Edits to an antibody Fv against an IraD/Gp25-like domain-containing protein

We start with an antibody Fv that sits across a helix, a strand and a loop of an IraD/Gp25-like domain-containing protein. VL covers the helix and runs along the strand, while VH and VL together close around the loop. Every structure and binding effect here is computed rather than measured.

Here is the target: MAGLNKHSGHAIDDLAHIQQSVADVLTTPLGSRLMRRDYGSEIPALIDQPLNGATRLRVMAATATALKKWEPRIRAQRVTLEQSQQHGALSVTVEAERIDGPRGQQPVALSIPLRA

And here is the starting design: VH: QVQLVESGGGVVRPGRSLRLSCAASGFTFSSYNMNWVRQAPGKGLEWVAYIKYDGSTTYYRDSVKGRFTISRDDSKNTLYLQMNSLRTEDTAVYYCARDPQSSGGYGLSSGALDVWGLGTTVTVSS VL: DIVMTQSPLSLSVTPGEPASISCRSSQSLVPGIINLNYDWYLQKPGHSPQLLIYLISRRASGVPDRFSGSGSGTEYTLKISRVEAEDVGVYYCMQSLDEPATFGQGTKLEIK

Modelled complex:
Amino acid sequence: MAGLNKHSGHAIDDLAHIQQSVADVLTTPLGSRLMRRDYGSEIPALIDQPLNGATRLRVMAATATALKKWEPRIRAQRVTLEQSQQHGALSVTVEAERIDGPRGQQPVALSIPLRA
Amino acid sequence: QVQLVESGGGVVRPGRSLRLSCAASGFTFSSYNMNWVRQAPGKGLEWVAYIKYDGSTTYYRDSVKGRFTISRDDSKNTLYLQMNSLRTEDTAVYYCARDPQSSGGYGLSSGALDVWGLGTTVTVSS
Amino acid sequence: DIVMTQSPLSLSVTPGEPASISCRSSQSLVPGIINLNYDWYLQKPGHSPQLLIYLISRRASGVPDRFSGSGSGTEYTLKISRVEAEDVGVYYCMQSLDEPATFGQGTKLEIK
């Protein structure tokens, strides 16, 4: 059922949907969707804790796991956490390959805010 | 050394056909997407056609769709452009250009035309 | 089709001075994607085009660091910090985000 998003058939609209989907998957706590309780990621729970080496690795692994399960149009290749100098903002950069782009495999880098 | 060399251009009358070839060397041809780009005399660059590395996908600009066919023969490291029903507005220098393998991990992107040939001239006139 | 509009179409620069070329796309960017397929090419007089910048801001191999690219939204810019005689030619922006791939109309750079 597509009626809420007007798809033009253009590849740039597909990228917009991929970015939306990635952001939604990573920021949705597991169990928070009534009809899909396994949807989302562990990331919201993990970032409530102080980030150390172990927790940073868990966020990176949770990113890859969640995207493999819920966003098949990309293959995540590298995940980098970025924290502002002021210790408030947290974002993840997902370096990935778009599998089914108009020119085949296409690198994409997505910046997803996790905590403002 | 990475090289692309076009051939097959010439002077033809409208309605005739030409087949352009692009010989590739110095890289693994079967791992790259390929493009044709043209430039009419005194004008800018105009993308013409695309073929994916595995040959599964082709795209054409609207003005050549149905008349031009891009193809590749990986065993000969050669890209082709079959141009049928040629028109005077098809007059241009035709370049082949390679489009890197995006999954190679070197920071290049599919769609970036990183190596260009020398071009071959097509003139369509009555 | 995405239309790429360059400004200016012609540029005359004193050697050693900076230059800036703009390219505007007819469609908006995708927020949160930071390596979009916007490229810059230089065609020197009598030569084939050559890739200068890809993914908005990445320099191609062998391109001097006086060339830089930036942009977001619908506006993309190529800058040359100090123009040299070898920089003469026609500069093209290109997008390959959406088919068909499209070029800007070109900016001719000349030495004053």
């Amino acid at each position: 059922m597509a009626g809420l998003n007007k798809h033009s058939g253009h590849a740039i609209d597909d990228l917009a949907h991929i970015q939306q989907s990635v952001a939604d998957v990573l920021t949705t706590p597991l169990g928070s969707r009534l009809m899909r309780r396994d949807y989302g990621s562990e990331i919201p729970a993990l970032i409530d804790q102080p980030l150390n080496g172990a927790t940073r690795l868990r966020v990176m692994a949770a990113t890859a796991t969640a995207l493999k399960k819920w966003e098949p149009r990309i293959r995540a290749q590298r995940v980098t956490l970025e924290q502002s100098q002021q210790h408030g903002a947290l974002s993840v950069t997902v370096e990935a390959e778009r599998i089914d782009g108009p020119r085949g495999q296409q690198p994409v880098a997505l910046s997803i805010p996790l905590r403002a | 050394q990475v090289q692309l060399v076009e051939s097959g251009g010439g002077v033809v009358r409208p309605g005739r056909s030409l087949r352009l070839s692009c010989a590739a060397s110095g890289f693994t041809f079967s791992s790259y997407n390929m493009n044709w780009v043209r430039q009419a005399p005194g004008k800018g660059l105009e993308w013409v056609a695309y073929i994916k590395y595995d040959g599964s996908t082709t795209y054409y600009r609207d003005s050549v769709k149905g008349r031009f066919t891009i193809s590749r023969d990986d065993s000969k490291n050669t890209l082709y452009l079959q141009m049928n029903s040629l028109r005077t507005e098809d007059t241009a220098v035709y370049y082949c250009a390679r489009d890197p393998q995006s999954s190679g991990g070197y920071g290049l992107s599919s769609g970036a035309l990183d190596v260009w040939g020398l071009g071959t001239t097509v003139t369509v006139s009555s | 089709d995405i239309v790429m509009t360059q400004s200016p179409l012609s540029l005359s620069v004193t050697p050693g001075e900076p230059a800036s070329i703009s390219c505007r796309s007819s469609q908006s960017l995708v927020p949160g994607i930071i390596n979009l397929n916007y490229d810059w090419y230089l065609q020197k007089p009598g030569h084939s085009p050559q890739l200068l910048i890809y993914l908005i801001s990445r320099r191609a191999s062998g391109v001097p660091d006086r060339f830089s690219g930036s942009g977001s939204g619908t506006e993309y810019t190529l800058k040359i910090s100090r123009v040299e005689a070898e920089d003469v030619g026609v500069y093209y922006c290109m997008q390959s985000l959406d088919e068909p791939a499209t070029f800007g109309q070109g900016t001719k750079l000349e030495i004053k």

Numbering is sequential along each chain and follows no antibody scheme. Binder residues carry VH or VL, and all others belong to the target.

In the starting model, target R103 forms salt bridges with VH D99 and VL E99, hydrogen bonds to VH N35 and lies against VH Y50. In CDR-L1, VL V30 and VL I33 cover helix residues I12, L15, A16 and Q19, while the backbones of VL G32 and VL I34 pair with those of S111 and A109. Each variant is compared with the best design so far, which we call the parent sequence.

In silico, the VL I34T variant's affinity is on par with the parent sequence. The isoleucine rests on A109 and bonds to its backbone, whereas the smaller, polar threonine pairs with the backbone of S111. The pose shifts: VL L29 reaches L15 and Q19, and VH K52 bonds to Q105, but R103 loses VH N33, VH N35 and VH D99. These changes may offset one another.

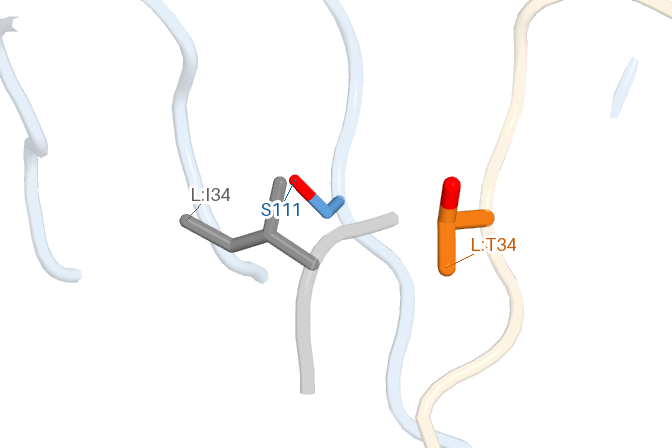
VL I34T near target S111, with the old binder laid onto the new pose, the old side chain gray, the new one orange and the target blue. Throughout, dashed lines are the polar contacts of just the one model drawn; the description keeps to bonds found in a majority of the models.

Should the binder carry VL G32Y, its affinity is expected to hold steady. The glycine's backbone bond to S111 survives, and the tyrosine adds a backbone hydrogen bond to Q19 and lies against Q19, A23, I112 and P113. Elsewhere, VH S110 loses its bond to Q105. Covering more of the target brings no clear advantage here.

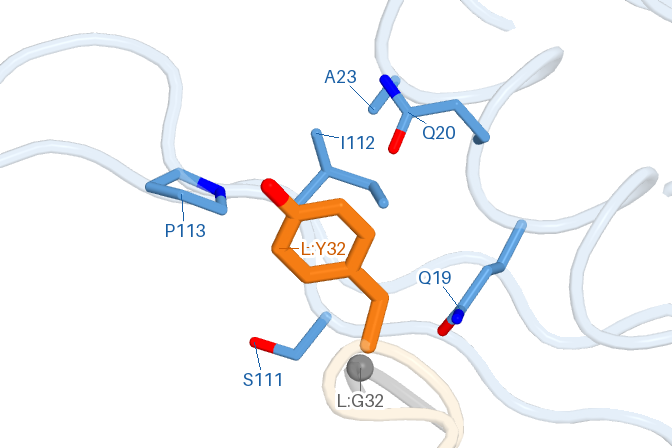
VL G32Y with target Q19, A23, S111, I112 and P113.

For predicted binding, VL G32S is harmful. Glycine pairs with S111, but the serine variant cannot be placed reliably on the target, so contacts cannot explain the decline. Size alone is an unlikely cause, since the much larger tyrosine is tolerated.

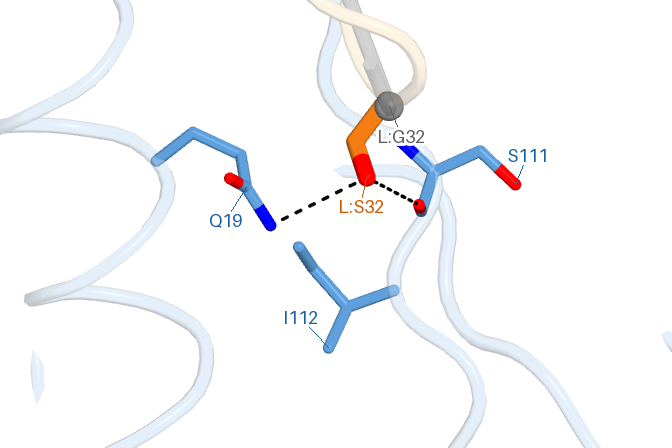
VL G32S with target Q19, S111 and I112.

Moving to CDR-H3, the VH S109V variant's computed affinity matches that of the parent sequence. Valine touches P107 as serine does, while VH S102 stops resting against Q105. A greasier neighbour for the proline ring seems to add little.

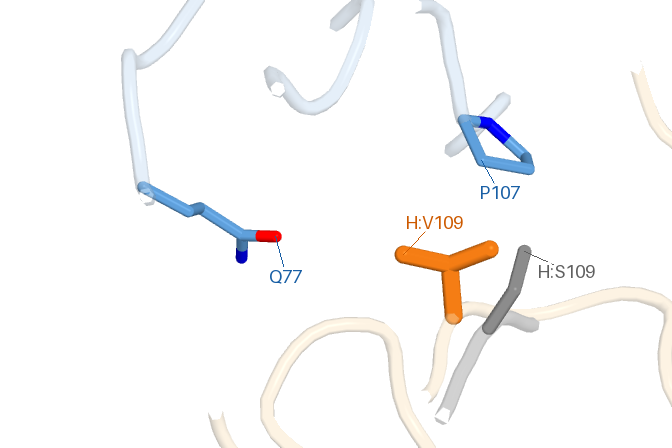
VH S109V near target Q77 and P107, with the old binder laid onto the new pose.

With VH N33K in CDR-H1, affinity is predicted to stay level. Lysine takes over the asparagine's hydrogen bond to the R103 backbone. CDR-H3 also trades contacts: VH L108 meets Q77 and P107, while VH S102 leaves E97 and Q105, and VH S109 leaves P107. Either hydrogen bond donor appears to serve.

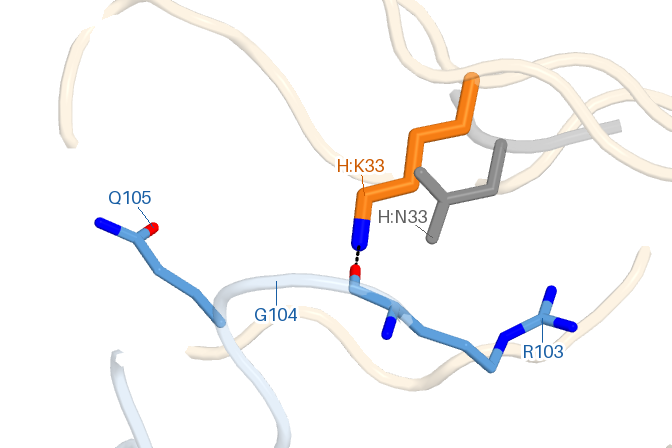
VH N33K with target R103, G104 and Q105.

For modelled binding, VL S96T in CDR-L3 is inconsequential. Both small hydroxyl side chains sit against R103, so the extra methyl group seems to fit, although VH S109 loses touch with P107. The starting design is still our parent sequence.

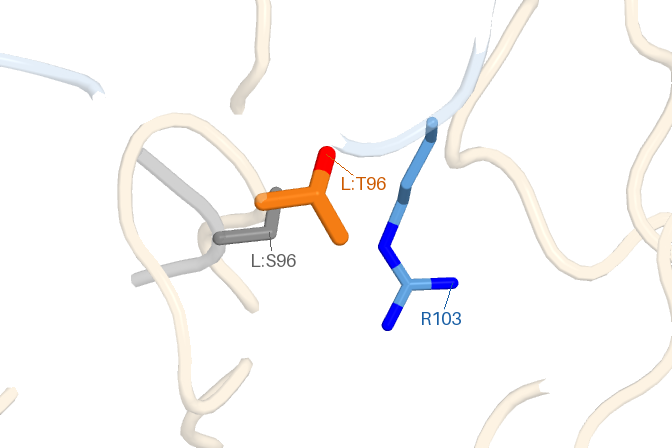
VL S96T beside target R103.

In silico, the VL N35P variant's affinity improves greatly over the parent sequence. The asparagine lies against V108, yet the proline has no stable contact with the target. The gains come around it: VL I33 reaches I12, VL L36 meets P107, and VL L97 makes a backbone hydrogen bond to Q106. Because proline restricts the backbone, it may hold CDR-L1 in a shape that suits both helix and strand. We carry this edit forward.

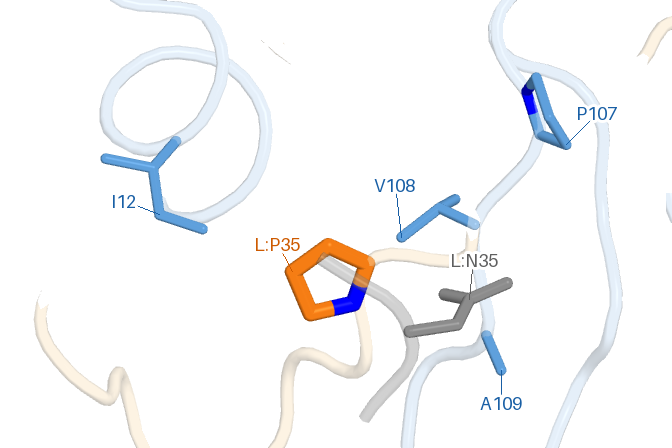
VL N35P with target I12, P107, V108 and A109.

Should this new parent sequence carry VH S109M, its predicted affinity stays about the same. The serine now only grazes P107, and methionine finds no lasting partner, while neighbouring VH L108 settles against that proline. Together with the valine variant, this suggests that the position contributes little.

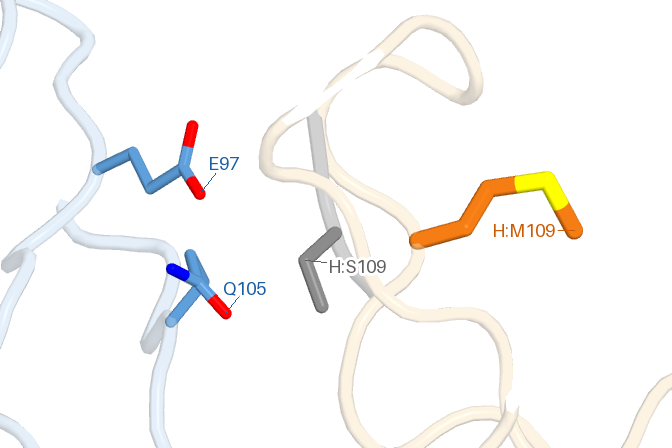
VH S109M with target E97 and Q105.

For computed binding, VH K52R in CDR-H2 makes little difference. Lysine brushes R103 and G104, and arginine just as lightly brushes G101, P102 and G104. The charge is conserved and neither side chain engages firmly, which probably explains the tie.

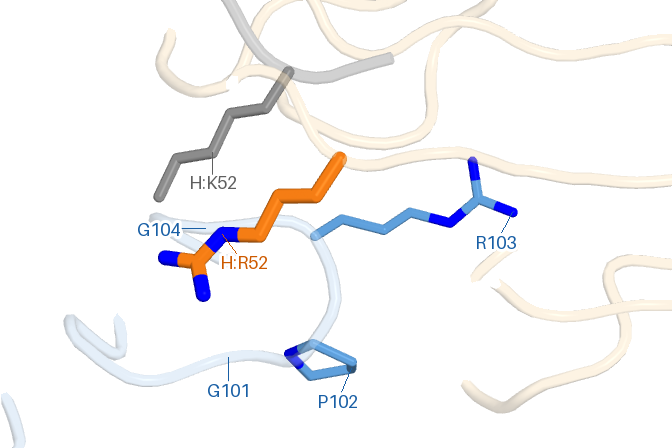
VH K52R beside target G101, P102, R103 and G104.

The VH L108Y variant's modelled affinity is level with the parent sequence. Neither leucine nor tyrosine keeps a consistent hold on the target from this CDR-H3 position, so the aromatic ring apparently goes unused.

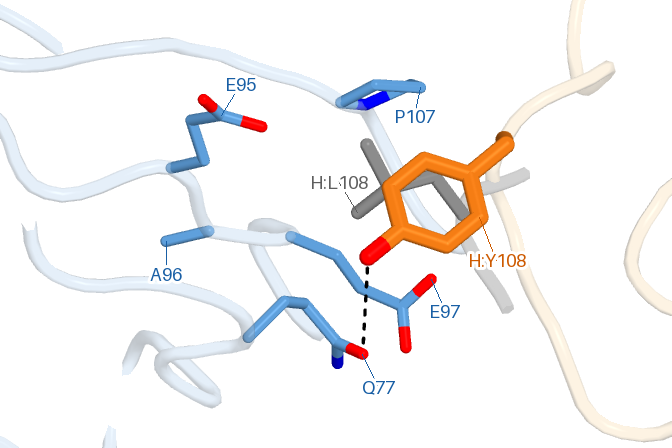
VH L108Y with target Q77, E95, E97 and P107.

If the binder carries VL I33V, its affinity is predicted to rise. Isoleucine contacts I12, L15, A16 and Q19 on the helix. Valine, one carbon smaller, keeps all but A16, which VL V30 picks up, and VL P35 now reaches I12. A plausible reading is that the shorter branched side chain preserves the hydrophobic fit while letting its neighbours settle closer. This edit joins VL N35P in the parent sequence.

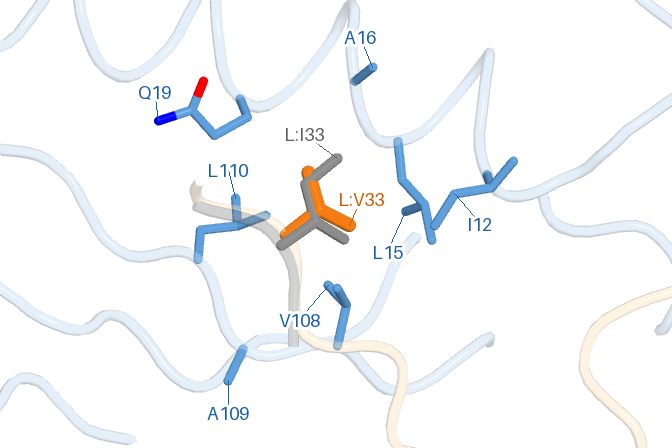
VL I33V with target I12, L15, A16, Q19 and L110.

For predicted binding, VH Y50D in CDR-H2 is detrimental. The tyrosine lies along R103 and hydrogen bonds to its backbone. Aspartate replaces both interactions with a salt bridge, and VH K52 comes against R103. Since this arginine already has acidic partners in the parent sequence, another may not repay the loss of the ring or the cost of drawing a charge out of water.

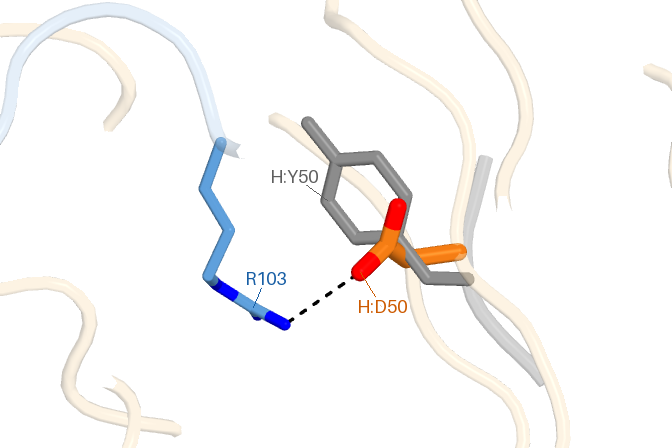
VH Y50D beside target R103.

In silico, the VH S110M variant binds about as well as the parent sequence. The serine hydrogen bonds to the backbone of Q105, whereas methionine lacks the hydroxyl and forms no persistent contact. That bond appears to be dispensable.

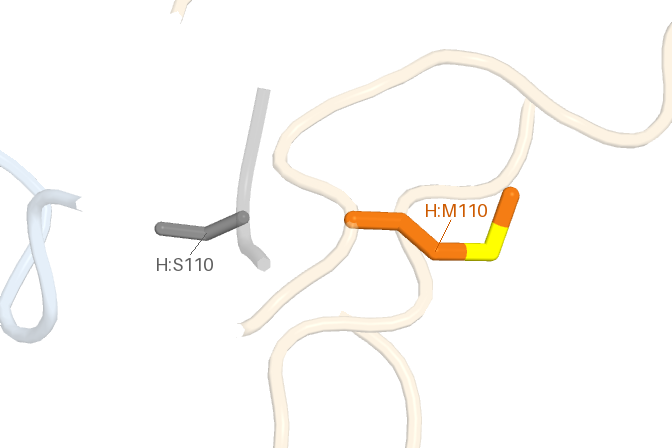
VH S110M, with the old binder laid onto the new pose and no target residue close enough to draw.

Should the binder carry VL S96I, we expect its affinity to hold. In the current parent sequence the serine has no regular partner on the target. Isoleucine reaches R103, and VL D98 adds a contact with A11. As with threonine, there seems to be room for extra bulk but little reward for it.

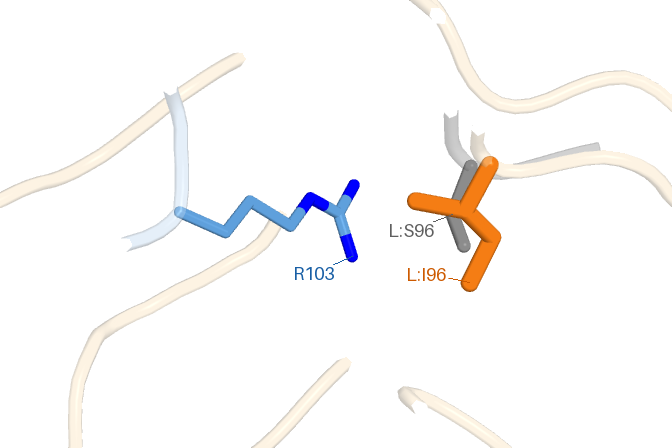
VL S96I beside target R103.

For modelled binding, VH D99T in CDR-H3 is roughly neutral. The aspartate's salt bridge to R103 disappears, and threonine puts nothing stable in its place. Across the interface, VL V33 gains L110 and VL P35 gains L15, while VL Q27 and VL D98 lose their packing against I12 and H10, respectively. Perhaps VL E99 balances the arginine's charge well enough alone.

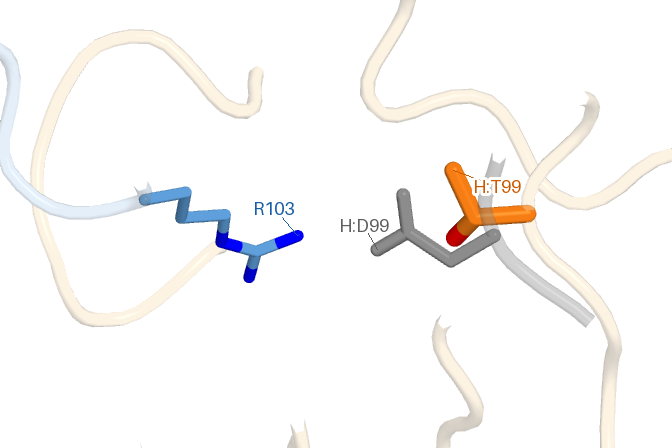
VH D99T beside target R103.

The best design of the series therefore carries VL N35P and VL I33V. It is predicted to bind far better than the start, and its interface is modelled with confidence.

Here is its sequence: VH: QVQLVESGGGVVRPGRSLRLSCAASGFTFSSYNMNWVRQAPGKGLEWVAYIKYDGSTTYYRDSVKGRFTISRDDSKNTLYLQMNSLRTEDTAVYYCARDPQSSGGYGLSSGALDVWGLGTTVTVSS VL: DIVMTQSPLSLSVTPGEPASISCRSSQSLVPGVIPLNYDWYLQKPGHSPQLLIYLISRRASGVPDRFSGSGSGTEYTLKISRVEAEDVGVYYCMQSLDEPATFGQGTKLEIK

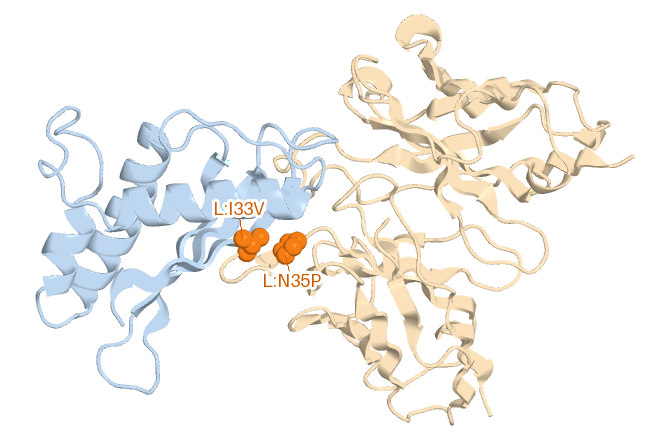
The whole final complex, with the target pale blue, the binder pale orange and the side chains changed by VL N35P and VL I33V as orange spheres.

So what does this target want from a binder? The predictions favor a CDR-L1 with proline at VL 35 and compact hydrophobic side chains against I12, L15, A16 and Q19, with valine preferred to isoleucine at VL 33. In the favored model, the same loop pairs its backbone with S111 and A109 through VL G32 and VL I34, and VL L36 covers P107 to A109. Around R103, the predictions favor keeping the aromatic ring of VH Y50, with an acidic partner such as VL E99 nearby.

The edits to avoid, on these predictions, are serine at VL 32 and aspartate at VH 50. Larger side chains at VH 108, VH 109, VH 110 and VL 96 are tolerated, but those tried offer no clear gain in computed affinity.